Mutating a minibinder against a bacterial type 11 methyltransferase

The target is a bacterial methyltransferase type 11, possibly a single domain of it.

Target sequence: MENKKNMKKFYDTIAEKYDFIFSLSDVQKNFFQKYITGKKVLDVGAATGNLSKFLKNEGYDVISIDINEKLIEQAREKNVDVKNLDMMRIDELRKFDTIINVGNTLPHLNSKDEIFLFLKKAYSQLENNGKLIIQLGRV

Starting binder sequence: GLNLTLEQVDDPYALILPAPGLDEEDLRDLLDIIMDFFEAYEAYEEAVESGEEEEDEAWERMLRRYRRAFERRMRERRRRQ

Predicted structure:
């Protein structure tokens, strides 16, 4: 509870500087280009849209979601449309060839049951032979 | 079956786990693998907060622990198949 509230306040505070602090590396770009399949991509926890923007420029059809309104506004200023949608509601979206969950989005789900439910929802939204890519770590 | 790939991105803070289409048993194995990461990550955070270990050293130790746990689970999975 307290860590989640502090994390939201932290991201709200640094939203204007987010891209300077958390950049998309060439290693990450190469990794996603290697493993993404198909053209329809969901970017879960898109933040200021750095990955989404890169993928859109590479020709992918990307839907991007986050819940932090200040990060979403920063994305909009870069012409990246990030939808304000909770990751637990991704079953409201179309199906995708690849679903990407990057950053520390999963730790914000406070229980094993919530993570399992997200995984089930994510796989229900994948096309046949689709991929789920999960980044575990710090950005 | 679960054809899980663990790629350690050469960014010291990124660990990427691609997971092509899975059935429910595969999703449970994936969940266990994710929970192993959170357990290792919690230990890393405690080590840094205590001040007894430098952050980069604690991170590298965490990654080694996690890789060993991942490899153990993949061996156990192969025995079931």
């Amino acid at each position: 509870m307290e860590n989640k509230k502090n994390m939201k306040k932290f991201y709200d505070t640094i939203a204007e500087k987010y891209d300077f602090i958390f950049s998309l590396s060439d290693v990450q770009k190469n990794f996603f280009q290697k493993y993404i399949t198909g053209k329809k991509v969901l970017d879960v926890g898109a933040a200021t849209g750095n990955l989404s923007k890169f993928l859109k420029n590479e020709g992918y059809d990307v839907i991007s979601i986050d819940i932090n309104e200040k990060l979403i506004e920063q994305a909009r200023e870069k012409n990246v449309d990030v939808k304000n949608l909770d990751m637990m509601r991704i079953d409201e979206l179309r199906k995708f060839d690849t679903i990407i969950n990057v950053g520390n989005t999963l730790p914000h789900l406070n229980s094993k049951d919530e993570i399992f439910l997200f995984l089930k929802k994510a796989y229900s939204q994948l096309e046949n032979n689709g991929k789920l890519i999960i980044q575990l770590g710090r950005v | 079956g679960l054809n899980l790939t663990l790629e350690q991105v050469d960014d010291p803070y990124a660990l990427i786990l691609p997971a092509p289409g899975l059935d429910e048993e595969d999703l449970r194995d994936l969940l266990d693998i994710i929970m192993d990461f959170f357990e290792a990550y919690e230990a890393y955070e405690e080590a840094v907060e205590s001040g007894e270990e430098e952050e980069d050293e604690a991170w590298e130790r965490m990654l080694r622990r996690y890789r060993r746990a991942f490899e153990r689970r993949m061996r156990e999975r192969r025995r079931r198949q």

All structures here are computed, and every statement about binding rests on a prediction, not a measurement.

The first candidate carries D10E, in a binder loop, and Y13A, in the second strand. D10 grazes the target's V27, and Y13 lies lightly against its G137 and R138. Predicted binding is essentially unchanged. E10 reaches a hydrogen bond with target S25 and rests on V27, but the starting design remains the parent.

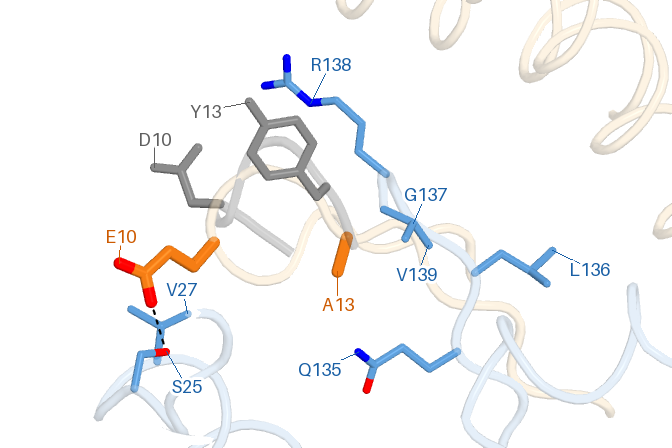
Y13A and D10E near target S25, V27 and Q135 to V139, with old side chains gray, new ones orange and target residues blue. Throughout, dashed lines are the polar contacts of just the one model drawn; the description keeps to bonds found in a majority of the models.

Next come A14E and L31N. On the binder's second strand, A14 touches target Q135, while L31, in the first helix, sits against target K112, I115 and F116. Predicted affinity decreases sharply. E14 gains a hydrogen bond to Q135 and N31 gains one to the K112 backbone. A polar amide may be a poor substitute for leucine on this greasy patch, though either mutation could be responsible.

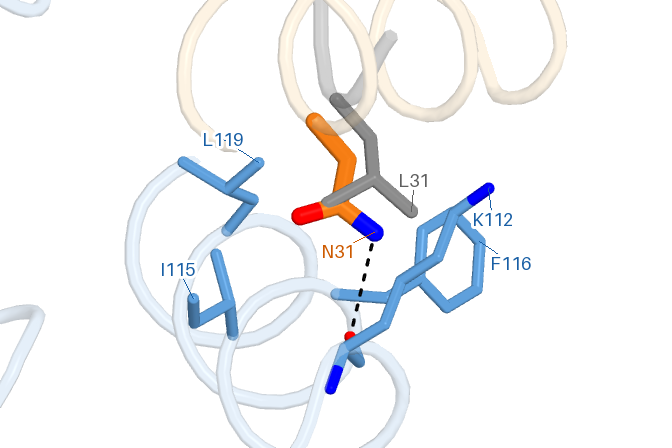
L31N beside target K112, I115, F116 and L119.

F38M replaces a ring on the first helix that contacts target L106, P107 and I115. The candidate scores below the parent. Methionine reaches the same three residues, although binder Y44 loses touch with target R138. A broad, rigid ring probably fills this hydrophobic site better than a flexible chain.

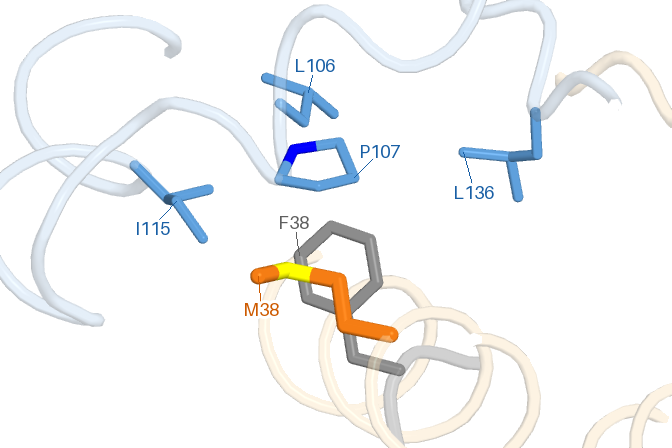
F38M among target L106, P107, I115 and L136.

E7L and E55H each alter an acidic residue. E7, in the first strand, lies against target F31 and Y35 and hydrogen-bonds to the latter; E55, in the second helix, forms a salt bridge with target R138. The result is level with the parent. L7 keeps both aromatic contacts and H55 only brushes R138, so neither polar interaction seems essential.

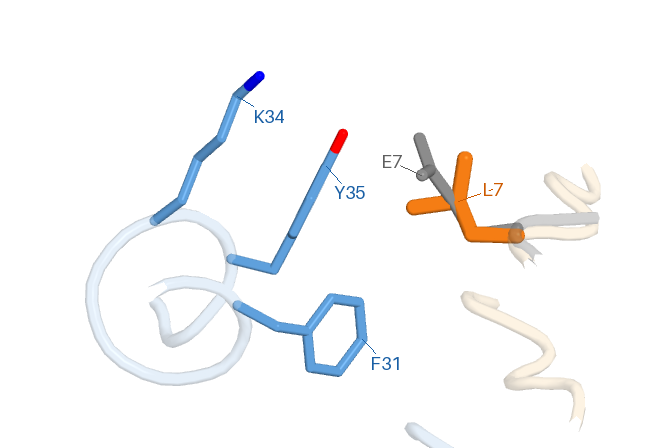
E7L near target F31, K34 and Y35.

L15G strips the side chain from a second-strand residue whose backbone hydrogen-bonds to that of target L136. Predicted binding is greatly reduced. G15 pairs with target I134 instead, and the few contacts gained elsewhere do not compensate. Glycine is flexible and a poor strand former, so it likely weakens the strand that joins the target's sheet.

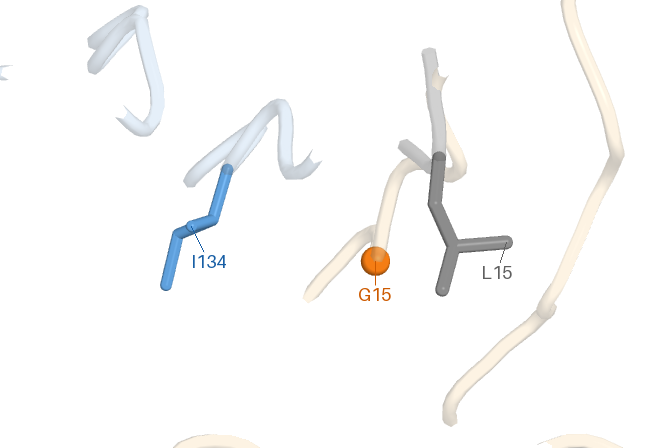
L15G near target I134, with the old binder laid onto the new pose.

Another candidate combines G21N and Y41R. The loop residue G21 skims target Y123 and G130, and Y41, in the first helix, leans on target R138. Predicted affinity increases, and this becomes the parent. N21 lightly touches target N128, and R41 only grazes P107 and G137. Such faint contacts explain neither the gain nor which mutation supplies it.

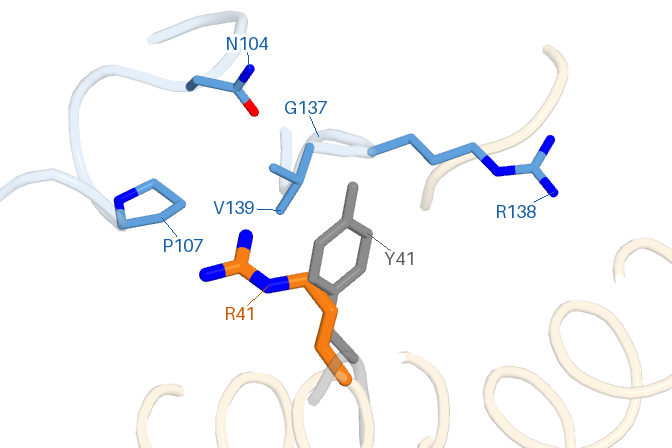
Y41R near target N104, P107, G137, R138 and V139.

E7W and A14T are tested on this new parent, where binder E7 still contacts target F31 and Y35, and A14 now touches F31. Predicted binding holds steady. W7 retains only the F31 contact. The backbone of T14 bonds to target L136, replacing the bonds from binder Y13 to L136 and binder L15 to I134, which suggests that the strand can shift its pairing at little cost.

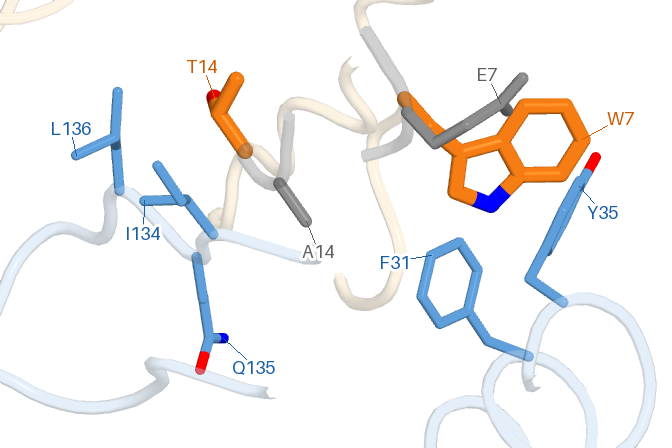
E7W and A14T with target F31, Y35, I134, Q135 and L136.

F37V and R41I lie a turn apart on the first helix. F37 rests on target L136, and R41 is in light contact with target P107 and G137. This pair scores below the parent. V37 still reaches L136 and I41 meets G137, but binder D56 loses a salt bridge to target R138. Both replacements branch at the beta carbon, which helices tend to disfavor, and valine covers less surface than phenylalanine; either effect could contribute.

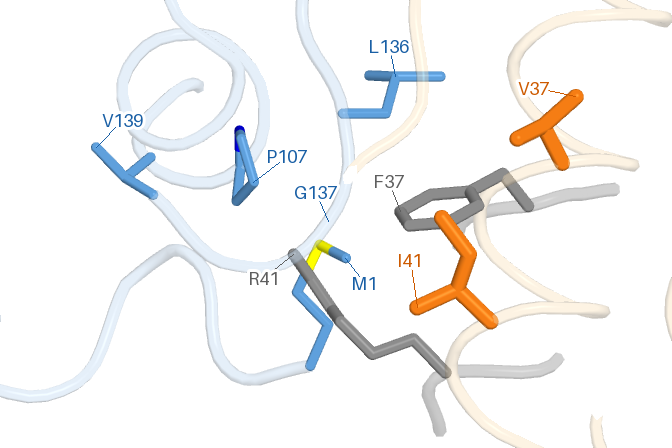
R41I and F37V near target M1, P107, L136, G137 and V139.

D10E returns, now with A14P. In the parent, D10 hydrogen-bonds to target S25 and A14 touches target F31. There is no clear change in predicted affinity. E10 keeps the bond and adds contact with target V27. P14, like T14, takes over the backbone bond to target L136, plausibly through its carbonyl, since proline has no amide hydrogen to donate.

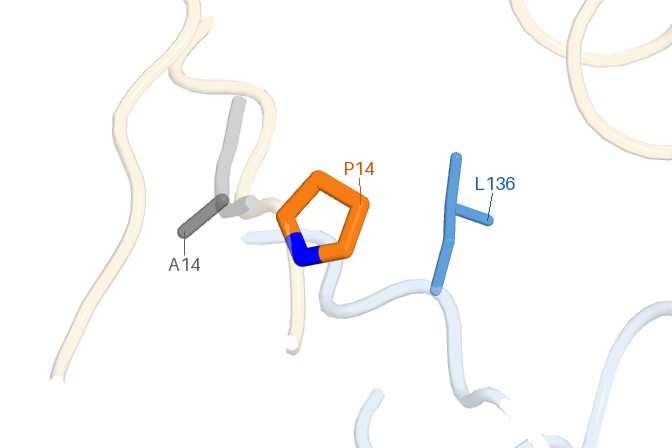
A14P beside target L136, with the old binder laid onto the new pose.

L31Y and Y44A both fall in the first helix, where L31 contacts target K112, I115 and F116, and Y44 brushes target R138. The candidate scores far below the parent. Y31 loses F116, A44 makes no lasting contact, and binder D32 and M35 both let go of target K112. Tyrosine may be too bulky here, displacing its neighbors. Both substitutions for L31 accompany large losses, though neither is tested alone.

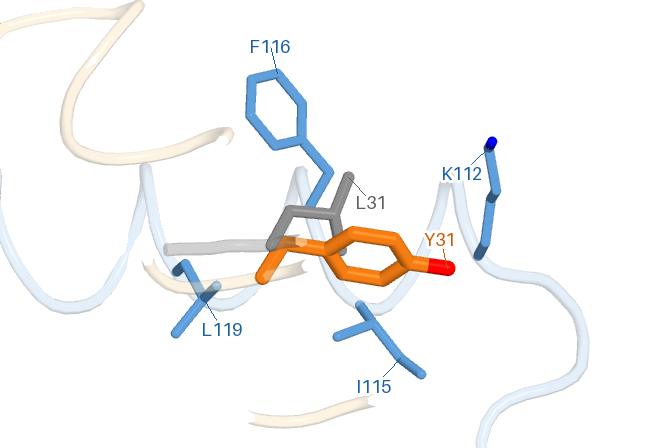
L31Y beside target K112, I115, F116 and L119.

Y13A is now tried by itself, at a strand position whose backbone bonds to target L136. Predicted binding is unchanged. Alanine makes the same bond, so the ring appears dispensable.

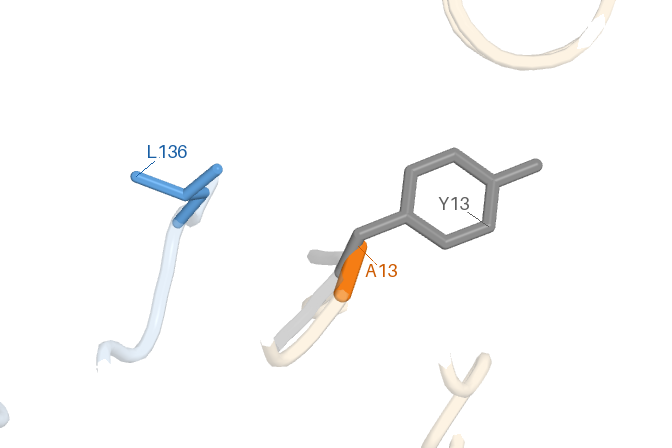
Y13A next to target L136.

P20H changes a loop residue just past the second strand that only skims target Y123. The candidate scores about the same as the parent. H20 lies near target N129 without forming a hydrogen bond, apparently trading one weak contact for another.

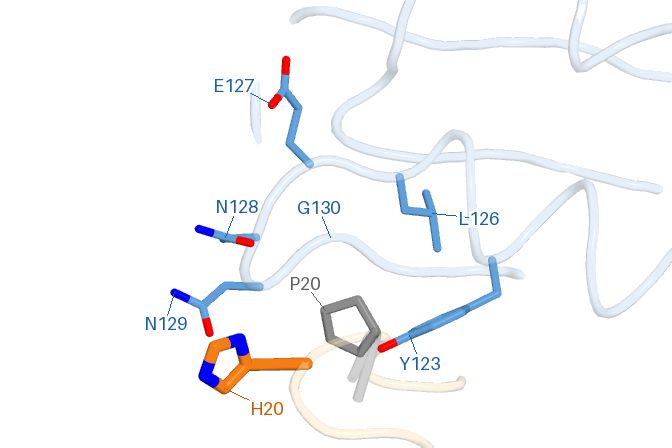
P20H near target Y123 and L126 to G130.

V9E and L22V follow. V9, in the first strand, touches target Q28 and F31, and the loop residue L22 rests against target Y123. Predicted affinity stays about where it was. E9 has no persistent target contact, while V22 stays on Y123 and adds a backbone hydrogen bond to it. Either V9 contributes little or the two effects offset each other.

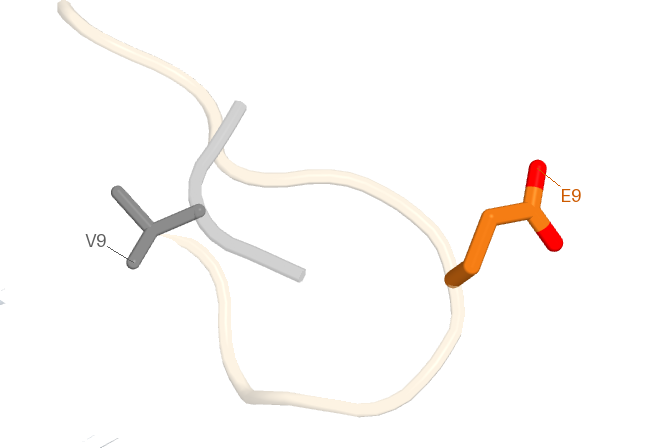
V9E, with the old binder laid onto the new pose and no target residue close enough to draw.

I34H and Y44H put two histidines into the first helix. I34 nestles against target L106 and L119, whereas Y44 has only slight contact with target R138. Predicted binding is severely reduced, and the binder can no longer be placed reliably on the target. Burying a polar ring between two leucines is a plausible cause. However, both candidates that replace Y44 fare badly, so that residue may matter more than its contacts suggest.

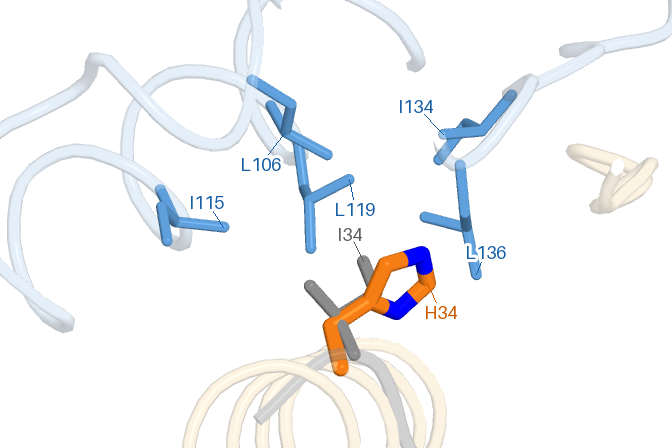
I34H among target L106, I115, L119, I134 and L136, with the variant laid onto the earlier design's pose.

P12S and P18V replace two prolines in the second strand. P12 contacts target Q135, and P18 grazes target G130 and K131. Predicted affinity increases substantially, making this the new parent. S12 lies loosely along target Q135 to R138, V18 settles against K131, and binder L31 gains contact with target L119. Removing proline restores a backbone amide hydrogen, and valine favors strands, so a more regular strand is a likely reason. The two contributions cannot be separated.

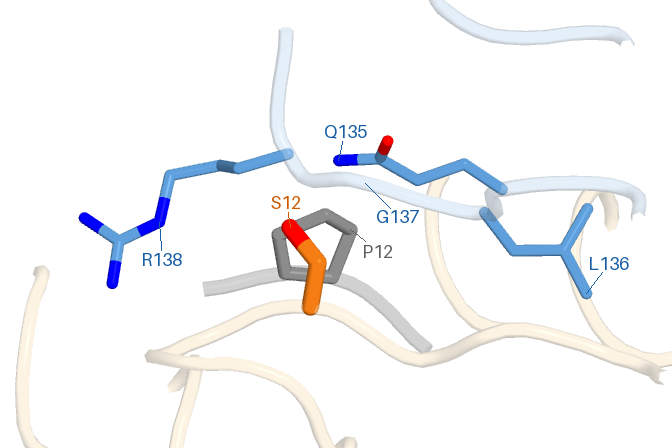
P12S alongside target Q135, L136, G137 and R138.

L15F and L27W enlarge two hydrophobic residues. L15 pairs with the backbone of target I134 and touches L136; L27, in the first helix, contacts target F116, K120 and Y123. The candidate ties roughly with the parent. F15 adds side-chain contact with I134 and W27 reaches target L119, but binder E24 and R28 lose F116. The added bulk seems to redistribute contacts without improving the fit.

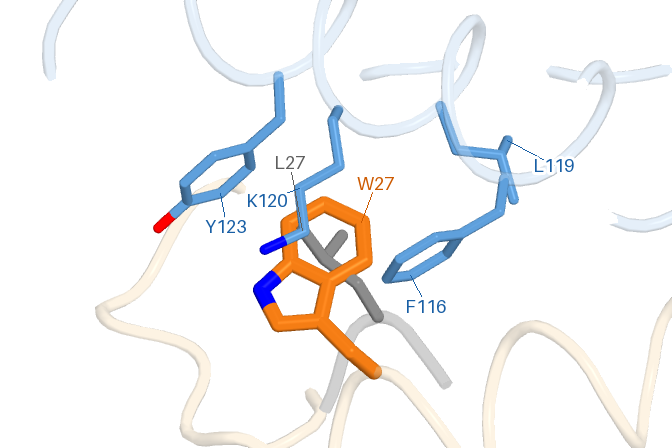
L27W against target F116, L119, K120 and Y123.

F37M alters the helix residue that covers target L136 and G137. Predicted binding is little changed. M37 holds on to L136, though not G137, and binder Y44 and E55 lose their contacts with target R138. Methionine's length and comfort in helices may explain why it is tolerated while the candidate containing valine here is predicted to bind less well.

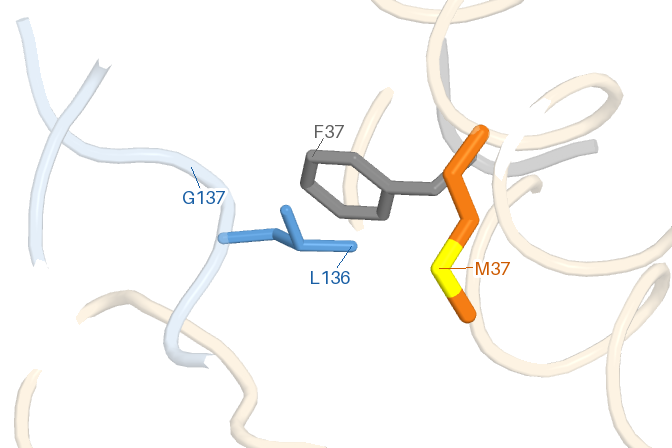
F37M beside target L136 and G137.

E24Q removes a charge early in the first helix, where E24 leans on target F116. The candidate scores on a par with the parent. Q24 makes the same contact, suggesting that the charge matters little.

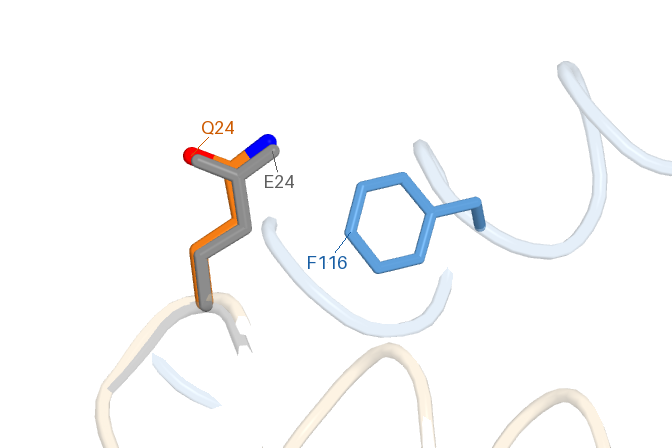
E24Q next to target F116.

P20R revisits the loop proline, which now lightly touches target Y123 and N129. Predicted binding is improved, and the mutation is kept. R20 hydrogen-bonds to N129, binder V18 gains contact with that residue, and binder A19 forms a backbone bond with it. Histidine brought no gain on an earlier parent, so losing proline may not be enough; arginine's long reach probably helps secure this end of the strand.

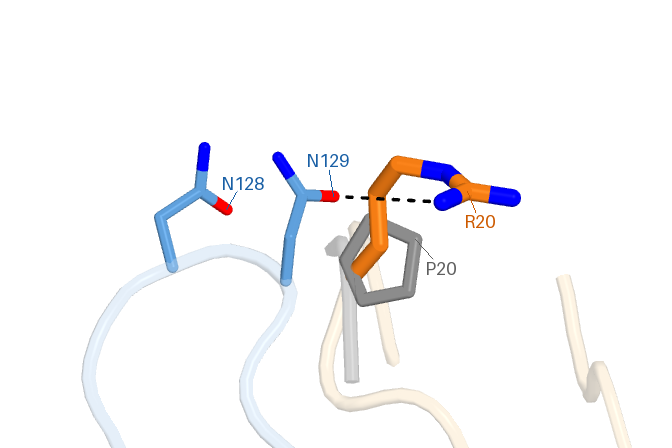
P20R near target N128 and N129.

This last candidate is the best overall. It carries P12S, P18V, P20R, G21N and Y41R, and scores far above the starting design, with a confidently predicted interface.

Final binder sequence: GLNLTLEQVDDSYALILVARNLDEEDLRDLLDIIMDFFEAREAYEEAVESGEEEEDEAWERMLRRYRRAFERRMRERRRRQ

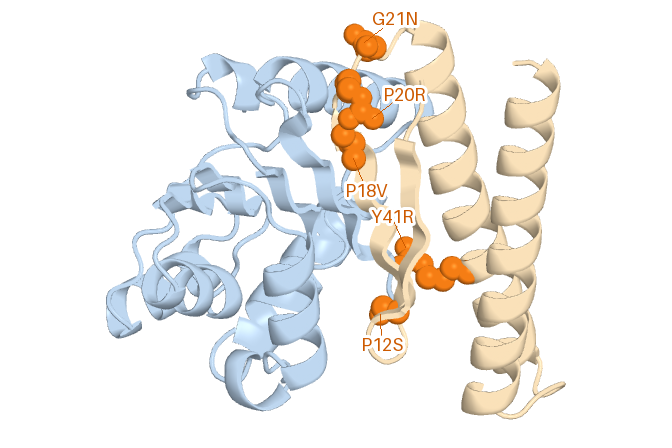
The final complex, with the target pale blue, the binder pale orange and side chains that differ from the start shown as orange spheres.

The predictions favor a binder that pairs a strand with the target's backbone from N129 to L136, using binder positions 13, 15, 17 and 19. Position 15 does well with leucine or phenylalanine and poorly with glycine. Serine at 12 and valine at 18 are together preferred to prolines, and arginine at 20 adds a hydrogen bond to target N129.

They also favor a hydrophobic helix face over target L106, P107, I115, F116, L119 and L136: leucine at binder position 31, isoleucine at 34, phenylalanine or methionine at 37, and phenylalanine over methionine at 38. Polar or oversized residues at 31, histidine at 34, the F37V and R41I pair, and replacement of Y44 are best avoided, although these warnings come from paired mutations. R41, which arrived with N21, is worth keeping, and in the final model it hydrogen-bonds to target N104 and G137. Binder positions 7, 10, 13 and 24 accept the substitutions tried, and an extra contact alone is no guarantee of higher predicted affinity.